# Designing a minibinder against the heme-degrading monooxygenase HmoB

An arginine near the end of the HmoB chain places a positive charge beside a surface of aspartates, tyrosines and small hydrophobic patches. An 82-residue minibinder addresses this site, mainly through its second and third helices. All structures and binding effects here are predicted by computation, and none is measured.

Target sequence: MLSQISFTFGSMPVLLEIIKKHPDRDFRLLQATGDNSKLALFDLSGKPTIFNSPITLETLYSVGNDKFKGILHFESFELGTEDKNLLRKQAKIALDSADHSKMTTGYMFSRPDQTNATILITTWTNAVAIDDWTSSTDFAPLAGYMDHSPRSVYYYEDYRPAE

Starting binder: SRFEEALRELIAAAESASSLDEAKAAVYRIARRKALEADNEPHTDEQDRYTALLRNVFHAVRVGKSKQEIIDALQEYLRKYQ

In silico complex, binder last:
């Protein structure tokens, strides 16, 4: 289990130069589904970040392997403390109940710089498996937190390996 | 366009449903079939945007609290392609 990871956004030339300059790090270069201009670089090395503008995530729970390979489904929930704690309990159930032949990596994170946030990152062998999981009975309790409201913010994005 | 045709089919399926649960099931089934078809196609920019649209459809199904909410969300997506 990785204790923390970090990621950053950037242009292809900038991100490729970071990869070239740090051959000792375990990176994933990803491209948003539906928007090929949006690129993310994840550092899975477990070392202090070398990004100029990092988002750092601390692990709360994990299932599967630690490779973060395949199609990446990213979810961010910003919730008040009571809802955050309930969401985290329900998210563990959703991660545990997934078909782990298709969800290869599954992680729940906190953000040290934003204590109201919970991040789910899952990686999948195929995109339809994501839809099957997010439509499942064990995932259904999380649906109540997937609306933008005055007291909550929700965001999701899918990524694939960049070409 | 493929995007418009898919959304019109999904909207029609939701409109034909007699309940929220039936609407969710009908839209999910059609969107899932389309997503499977798209997964088997060459990965072009258009295919990638279509896959992203279908992901948004699945989201609308998950968060919909009534049949009309699902229809309204799908109609909003459709307006982007008209």
């Amino acid at each position: 289990m990785l204790s923390q990871i970090s990621f950053t956004f950037g242009s292809m030339p900038v991100l490729l130069e970071i990869i070239k300059k740090h051959p000792d790090r375990d990176f994933r270069l990803l491209q948003a589904t539906g928007d090929n201009s949006k690129l993310a670089l994840f550092d899975l090395s477990g070392k202090p970040t070398i990004f100029n503008s990092p988002i750092t995530l601390e692990t709360l729970y994990s299932v599967g392997n630690d490779k973060f390979k395949g199609i990446l489904h990213f979810e961010s929930f910003e919730l008040g403390t009571e809802d955050k704690n309930l969401l985290r309990k329900q998210a563990k159930i959703a991660l545990d109940s997934a078909d782990h032949s298709k969800m290869t990596t599954g992680y729940m994170f906190s953000r040290p710089d934003q204590t109201n946030a919970t991040i789910l990152i899952t990686t999948w062998t195929n995109a339809v498996a994501i839809d099957d999981w997010t439509s499942s009975t064990d995932f259904a309790p999380l649906a109540g937190y997937m609306d933008h409201s005055p007291r909550s913010v929700y965001y999701y994005e899918d990524y694939r390996p960049a070409e | 366009s493929r995007f418009e045709e898919a959304l019109r089919e999904l909207i029609a399926a939701a409109e034909s449903a007699s309940s929220l649960d039936e609407a969710k099931a009908a839209v999910y089934r059609i969107a899932r079939r389309k997503a499977l078809e798209a997964d088997n196609e060459p990965h072009t920019d258009e295919q990638d945007r279509y896959t992203a649209l279908l992901r948004n459809v699945f989201h609308a199904v998950r968060v919909g609290k009534s049949k009309q909410e699902i229809i309204d969300a799908l109609q909003e997506y459709l307006r982007k392609y008209q």

Initially, the binder's helix 2 rests against target V128, D132 and S135. Helix 3 runs from target T33 and R160, past D131 and Y156, to F139 and M146. Each round mutates the baseline, meaning the best design so far, and is compared with it. Mutations always refer to the binder.

## Round 1: F58E+V63E

With F58E+V63E, predicted binding is much weaker. In the baseline, these helix 3 residues lie against target D131 and M146, respectively. The variant cannot be placed reliably, but a carboxylate beside an aspartate and another against a methionine are both plausible liabilities. The starting design stays.

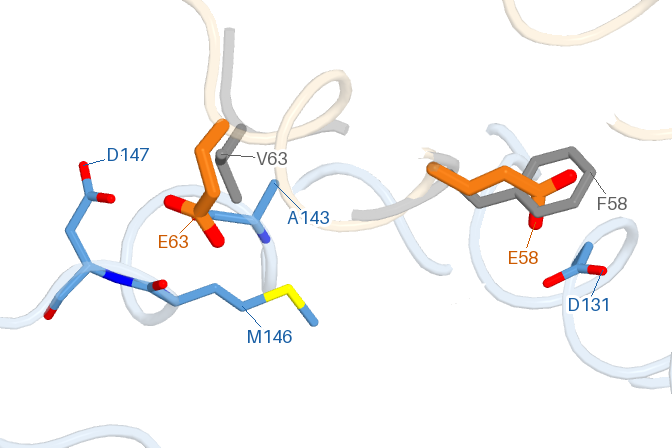
F58E and V63E are overlaid on the baseline pose near target D131 and M146, with old side chains gray, new ones orange and target residues blue. Here and below, any dashes link polar atoms that lie close in one sampled model; the description keeps to bonds found in a majority of the models.

## Round 2: H43E+R62H

H43E+R62H also leaves predicted binding much weaker, with no dependable docking arrangement. Binder H43, in a loop, normally hydrogen-bonds to target R160, while R62 on helix 3 hydrogen-bonds to target T134 and touches F139. Histidine may be too short to replace that arginine, though either mutation could be responsible. Neither is kept.

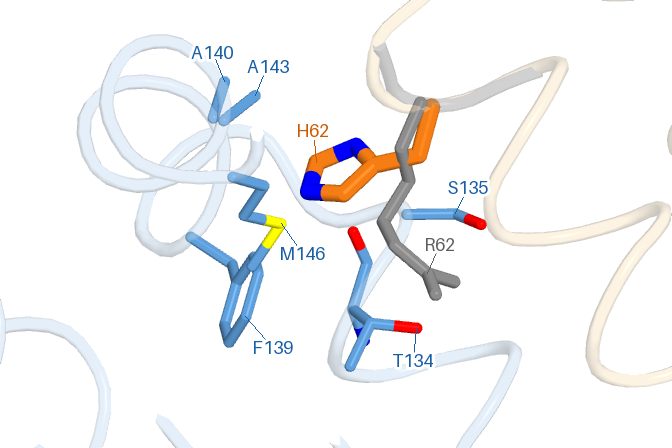
R62H is overlaid on the baseline pose near target T134, F139 and M146.

## Round 3: D39E+H43R

Predicted binding is stronger with D39E+H43R, which becomes the baseline. On helix 2, binder D39 only grazes target N126, A127 and V128. Glutamate, one carbon longer, hydrogen-bonds to N126 and to the backbone of the other two, which plausibly explains the gain.

Binder R43 rests against target R160 and E163, but it gives up the histidine's hydrogen bond and brings like charges together. Its own contribution is unclear. Binder R62 also loses touch with target F139.

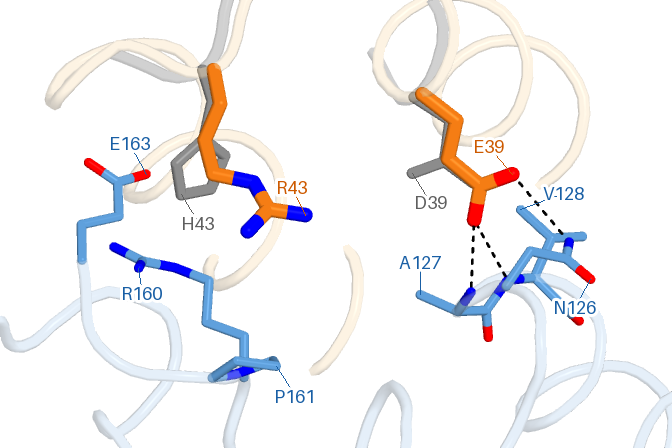
D39E and H43R are shown with target N126, A127, V128, R160 and E163.

## Round 4: L36V+D48T

L36V+D48T makes predicted binding much weaker and is dropped. On helix 2, valine preserves the leucine's contact with target V128. The clearer change is on helix 3, where binder D48 forms a salt bridge with target R160 and a hydrogen bond to the G34 backbone. Short, neutral threonine keeps neither, making it the likelier cause.

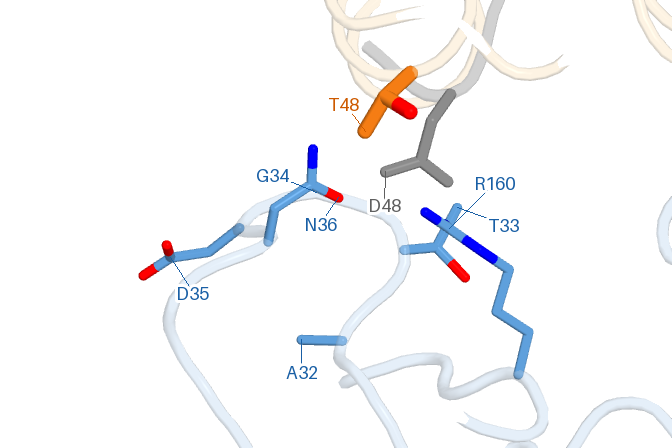
D48T is shown with target T33, G34, N36 and R160.

## Round 5: L36N+R62T

For L36N+R62T, predicted binding is much weaker, and the binder docks differently. Asparagine at 36 finds no lasting partner in place of target V128. Binder T62 leaves target T134, instead touching Y155 and hydrogen-bonding to R111 through backbone. As in round 2, a design with a shorter residue at 62 fails to hold the original pose, suggesting that reach matters. The baseline stands.

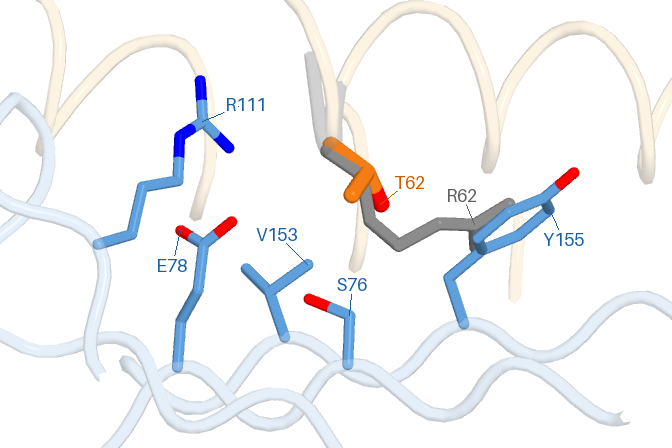
R62T is shown near target R111 and Y155, with the old binder overlaid on the new pose.

## Round 6: Y28N+R55H

Y28N+R55H gives weaker predicted binding and is set aside. Binder Y28, on helix 2, hydrogen-bonds to target D132 and leans on S135, whereas asparagine merely brushes S135. On helix 3, histidine retains the contact of R55 with target D158 but reduces its salt bridge with D131 to a hydrogen bond. A mostly neutral ring probably complements these aspartates less well.

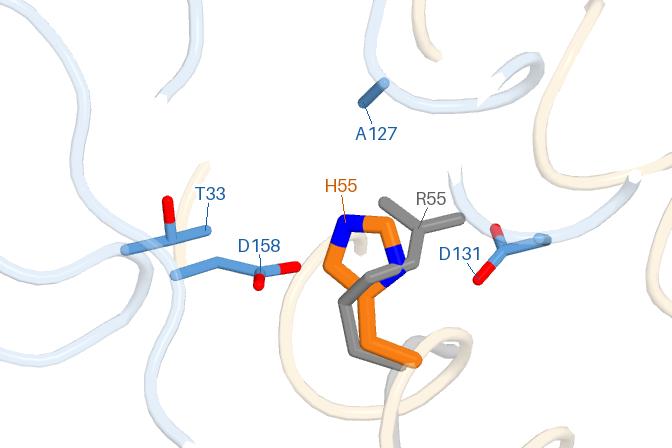
R55H is shown with target A127, D131 and D158.

## Round 7: Y28N+A35R

Predicted binding is essentially unchanged by Y28N+A35R, so the baseline remains. Position 28 again loses its bond to target D132. On helix 2, arginine extends well beyond the old alanine, lying along target V128 and forming a salt bridge with D131. Meanwhile, binder E39 loses its hydrogen bonds, so gains and losses may cancel. Because Y28N is tolerated here, R55H looks the likelier problem in round 6, although A35R could be masking a cost.

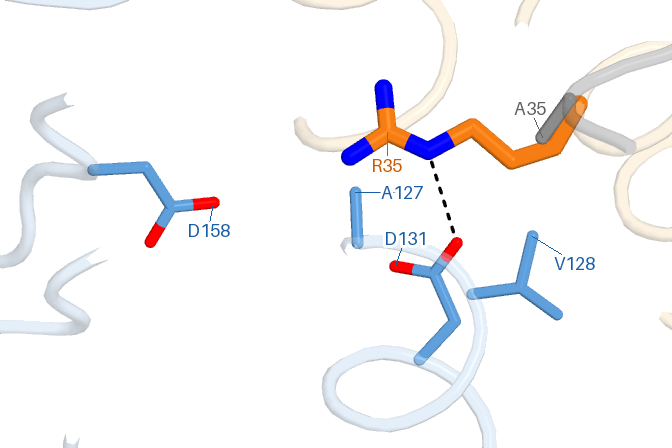
A35R is shown with target V128, D131 and D158.

## Round 8: L36E+N56D

L36E+N56D strengthens predicted binding, and both mutations carry forward. Glutamate at 36 makes less contact with target V128 than leucine does. On helix 3, aspartate keeps the asparagine's hydrogen bond to target Y156, and a charged acceptor may hold the tyrosine hydroxyl more firmly. Binder E39 settles against target N126 and A127 but loses its bond to N126 and its packing with V128. These contacts do not clearly explain the improvement.

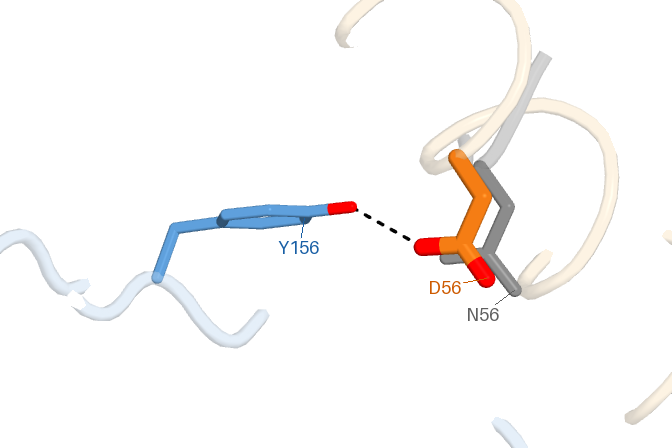
N56D is shown with target Y156.

## Round 9: E39R+K65F

After E39R+K65F, predicted binding is much weaker and the binder's placement is uncertain. Arginine cannot accept hydrogen bonds from the backbone of target A127 and V128 as glutamate does. Phenylalanine removes the charge of loop residue K65, which pairs with target D147 in the starting design. Either loss could matter, and both mutations are discarded.

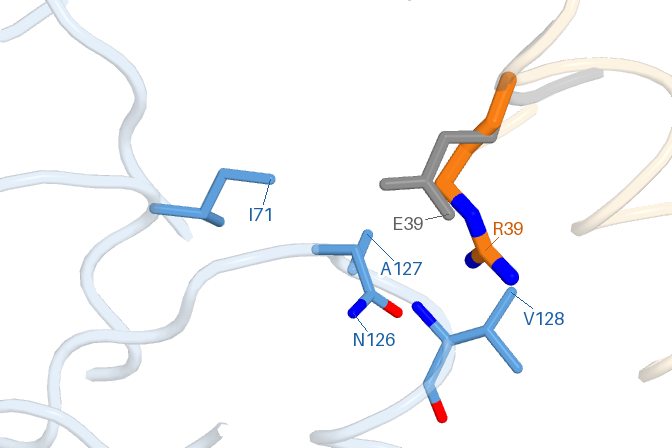
E39R is overlaid on the baseline pose near target N126, A127 and V128.

## Round 10: R43P+D48E

R43P+D48E yields much weaker predicted binding, leaving the baseline in place. Proline abandons the contacts of binder R43 with target R160 and the P161 backbone, and it may constrain the loop. Glutamate at 48 retains the salt bridge to R160 but loses the aspartate's contacts with target T33 and G34. Preserving that charge pair is not enough in this combination.

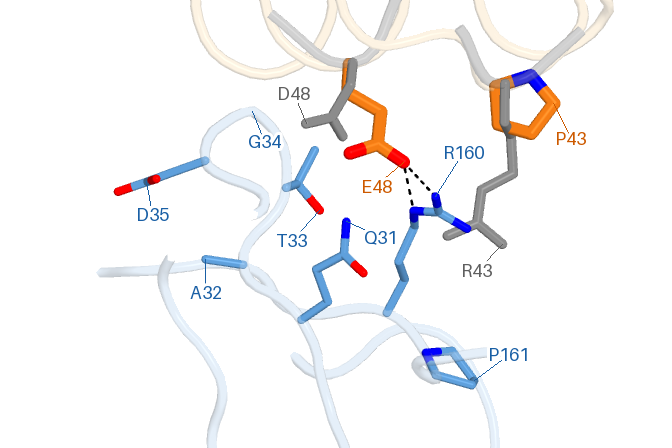
R43P and D48E are shown with target T33, G34, R160 and P161.

## Round 11: E39S+V63W

Predicted binding becomes much weaker with E39S+V63W, which is not retained. Tryptophan expands the valine's contact with target M146 to include F139 and A143. Serine, however, loses the glutamate's hold on target N126 through V128. That loss may outweigh the added hydrophobic surface, or the bulky ring may itself fit poorly.

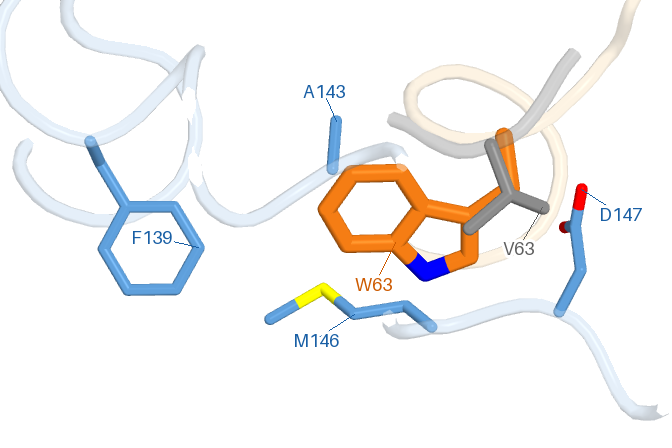
V63W is shown with target F139, A143 and M146.

## Round 12: R43N+F58W

With R43N+F58W, predicted binding is much weaker and no trustworthy pose emerges. Asparagine shortens the loop side chain that reaches target R160 and P161, while tryptophan enlarges the ring against target D131. Lost reach and crowding are both possible, but there are no reliable contacts to distinguish them. The baseline holds.

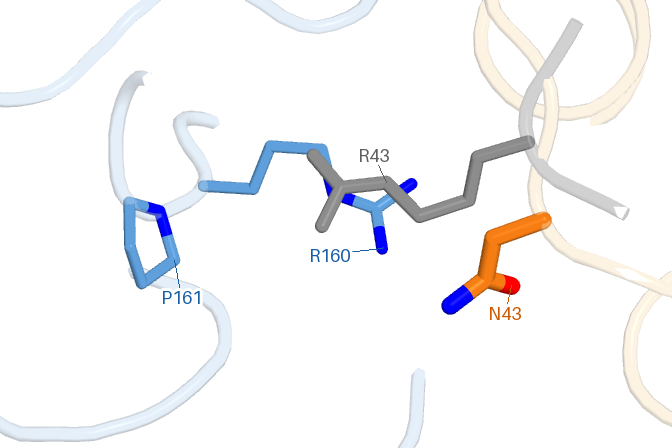
R43N is shown with target R160 and P161.

## Round 13: E36L+R49Q

E36L+R49Q produces much weaker predicted binding, again without a reliable pose, and is dropped. Binder E36 only skims target V128, as R49 on helix 3 does target G34, so the contacts offer little explanation. Earlier baselines accommodate leucine at 36, which casts some suspicion on R49Q, but those designs also lack N56D.

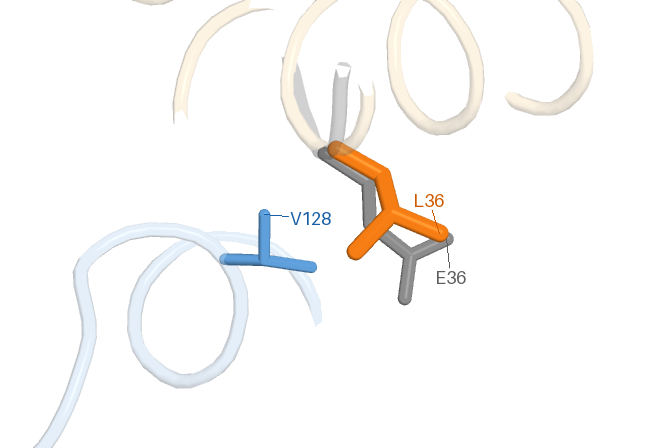
E36L is overlaid on the baseline pose near target V128.

## Round 14: Y28H+T51E

Y28H+T51E brings stronger predicted binding and becomes the baseline. Histidine gives up the tyrosine's hydrogen bond to target D132. On helix 3, glutamate trades the threonine's contact with target T33 for contact with A127 and a salt bridge to R160, joining binder D48 at that arginine. This added charge pairing is the likeliest benefit, although it is not tested alone.

Binder E39 also regains its bond to target N126, while R43 and D48 lose their bonds to the target backbone.

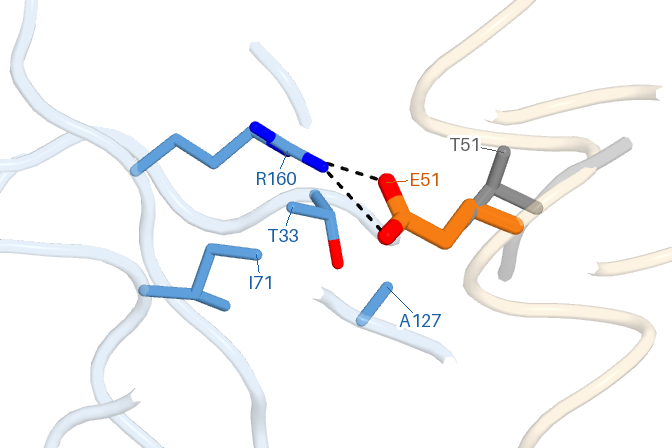
T51E is shown with target T33, A127 and R160.

## Round 15: D48Q+R55Q

Under D48Q+R55Q, predicted binding is much weaker, and neither mutation is kept. Binder Q48 scarcely reaches target R160, losing the aspartate's salt bridge. Binder R55 pairs with target D131 and D158 while lying against I130 and Y156, but glutamine touches only A127. Neutral amides apparently cannot replace these complementary charges, though the cost cannot be divided between them.

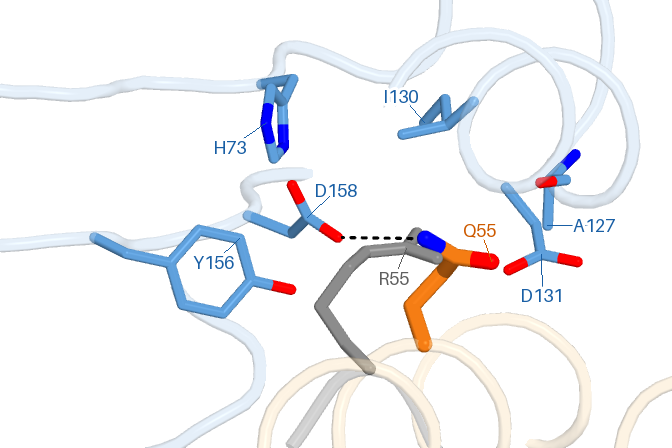
R55Q is shown with target A127, I130, D131, Y156 and D158.

## The resulting design

The best design comes from round 14 and carries Y28H+L36E+D39E+H43R+T51E+N56D. Its modelled interface is confident, and its predicted binding is much stronger than that of the starting binder.

Final binder: SRFEEALRELIAAAESASSLDEAKAAVHRIARRKAEEAENEPRTDEQDRYEALLRDVFHAVRVGKSKQEIIDALQEYLRKYQ

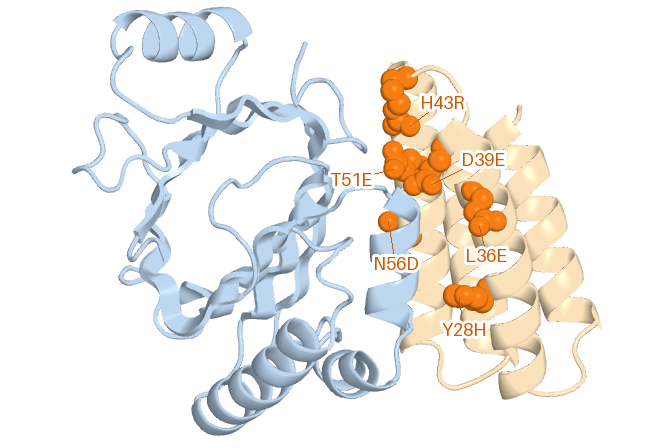
The complete complex shows the target in pale blue and the binder in pale orange, with side chains that differ from the start as orange spheres.

## What HmoB wants from a binder

The predictions favor matched charges along helix 3: binder D48 and E51 at target R160, and binder R55 between target D131 and D158. On helix 2, they favor a glutamate at 39 that reaches the backbone of target A127 and V128, while binder R32 pairs with target D132.

Further along helix 3, the favored design offers target Y156 a hydrogen bond from D56 and a neighboring ring in H59. It keeps binder F58 against target D131, V63 against target M146, and the long R62 spanning target T134 and the hydrophobic patch around F139. Position 28 appears more tolerant, while the merits of binder E36 and R43 remain unexplained.

The predictions disfavor designs that neutralize binder 48 or 55, shorten 62, replace E39 with serine or arginine, or put acids at 58 and 63 together. Because every round pairs mutations, these preferences for individual positions remain inferences.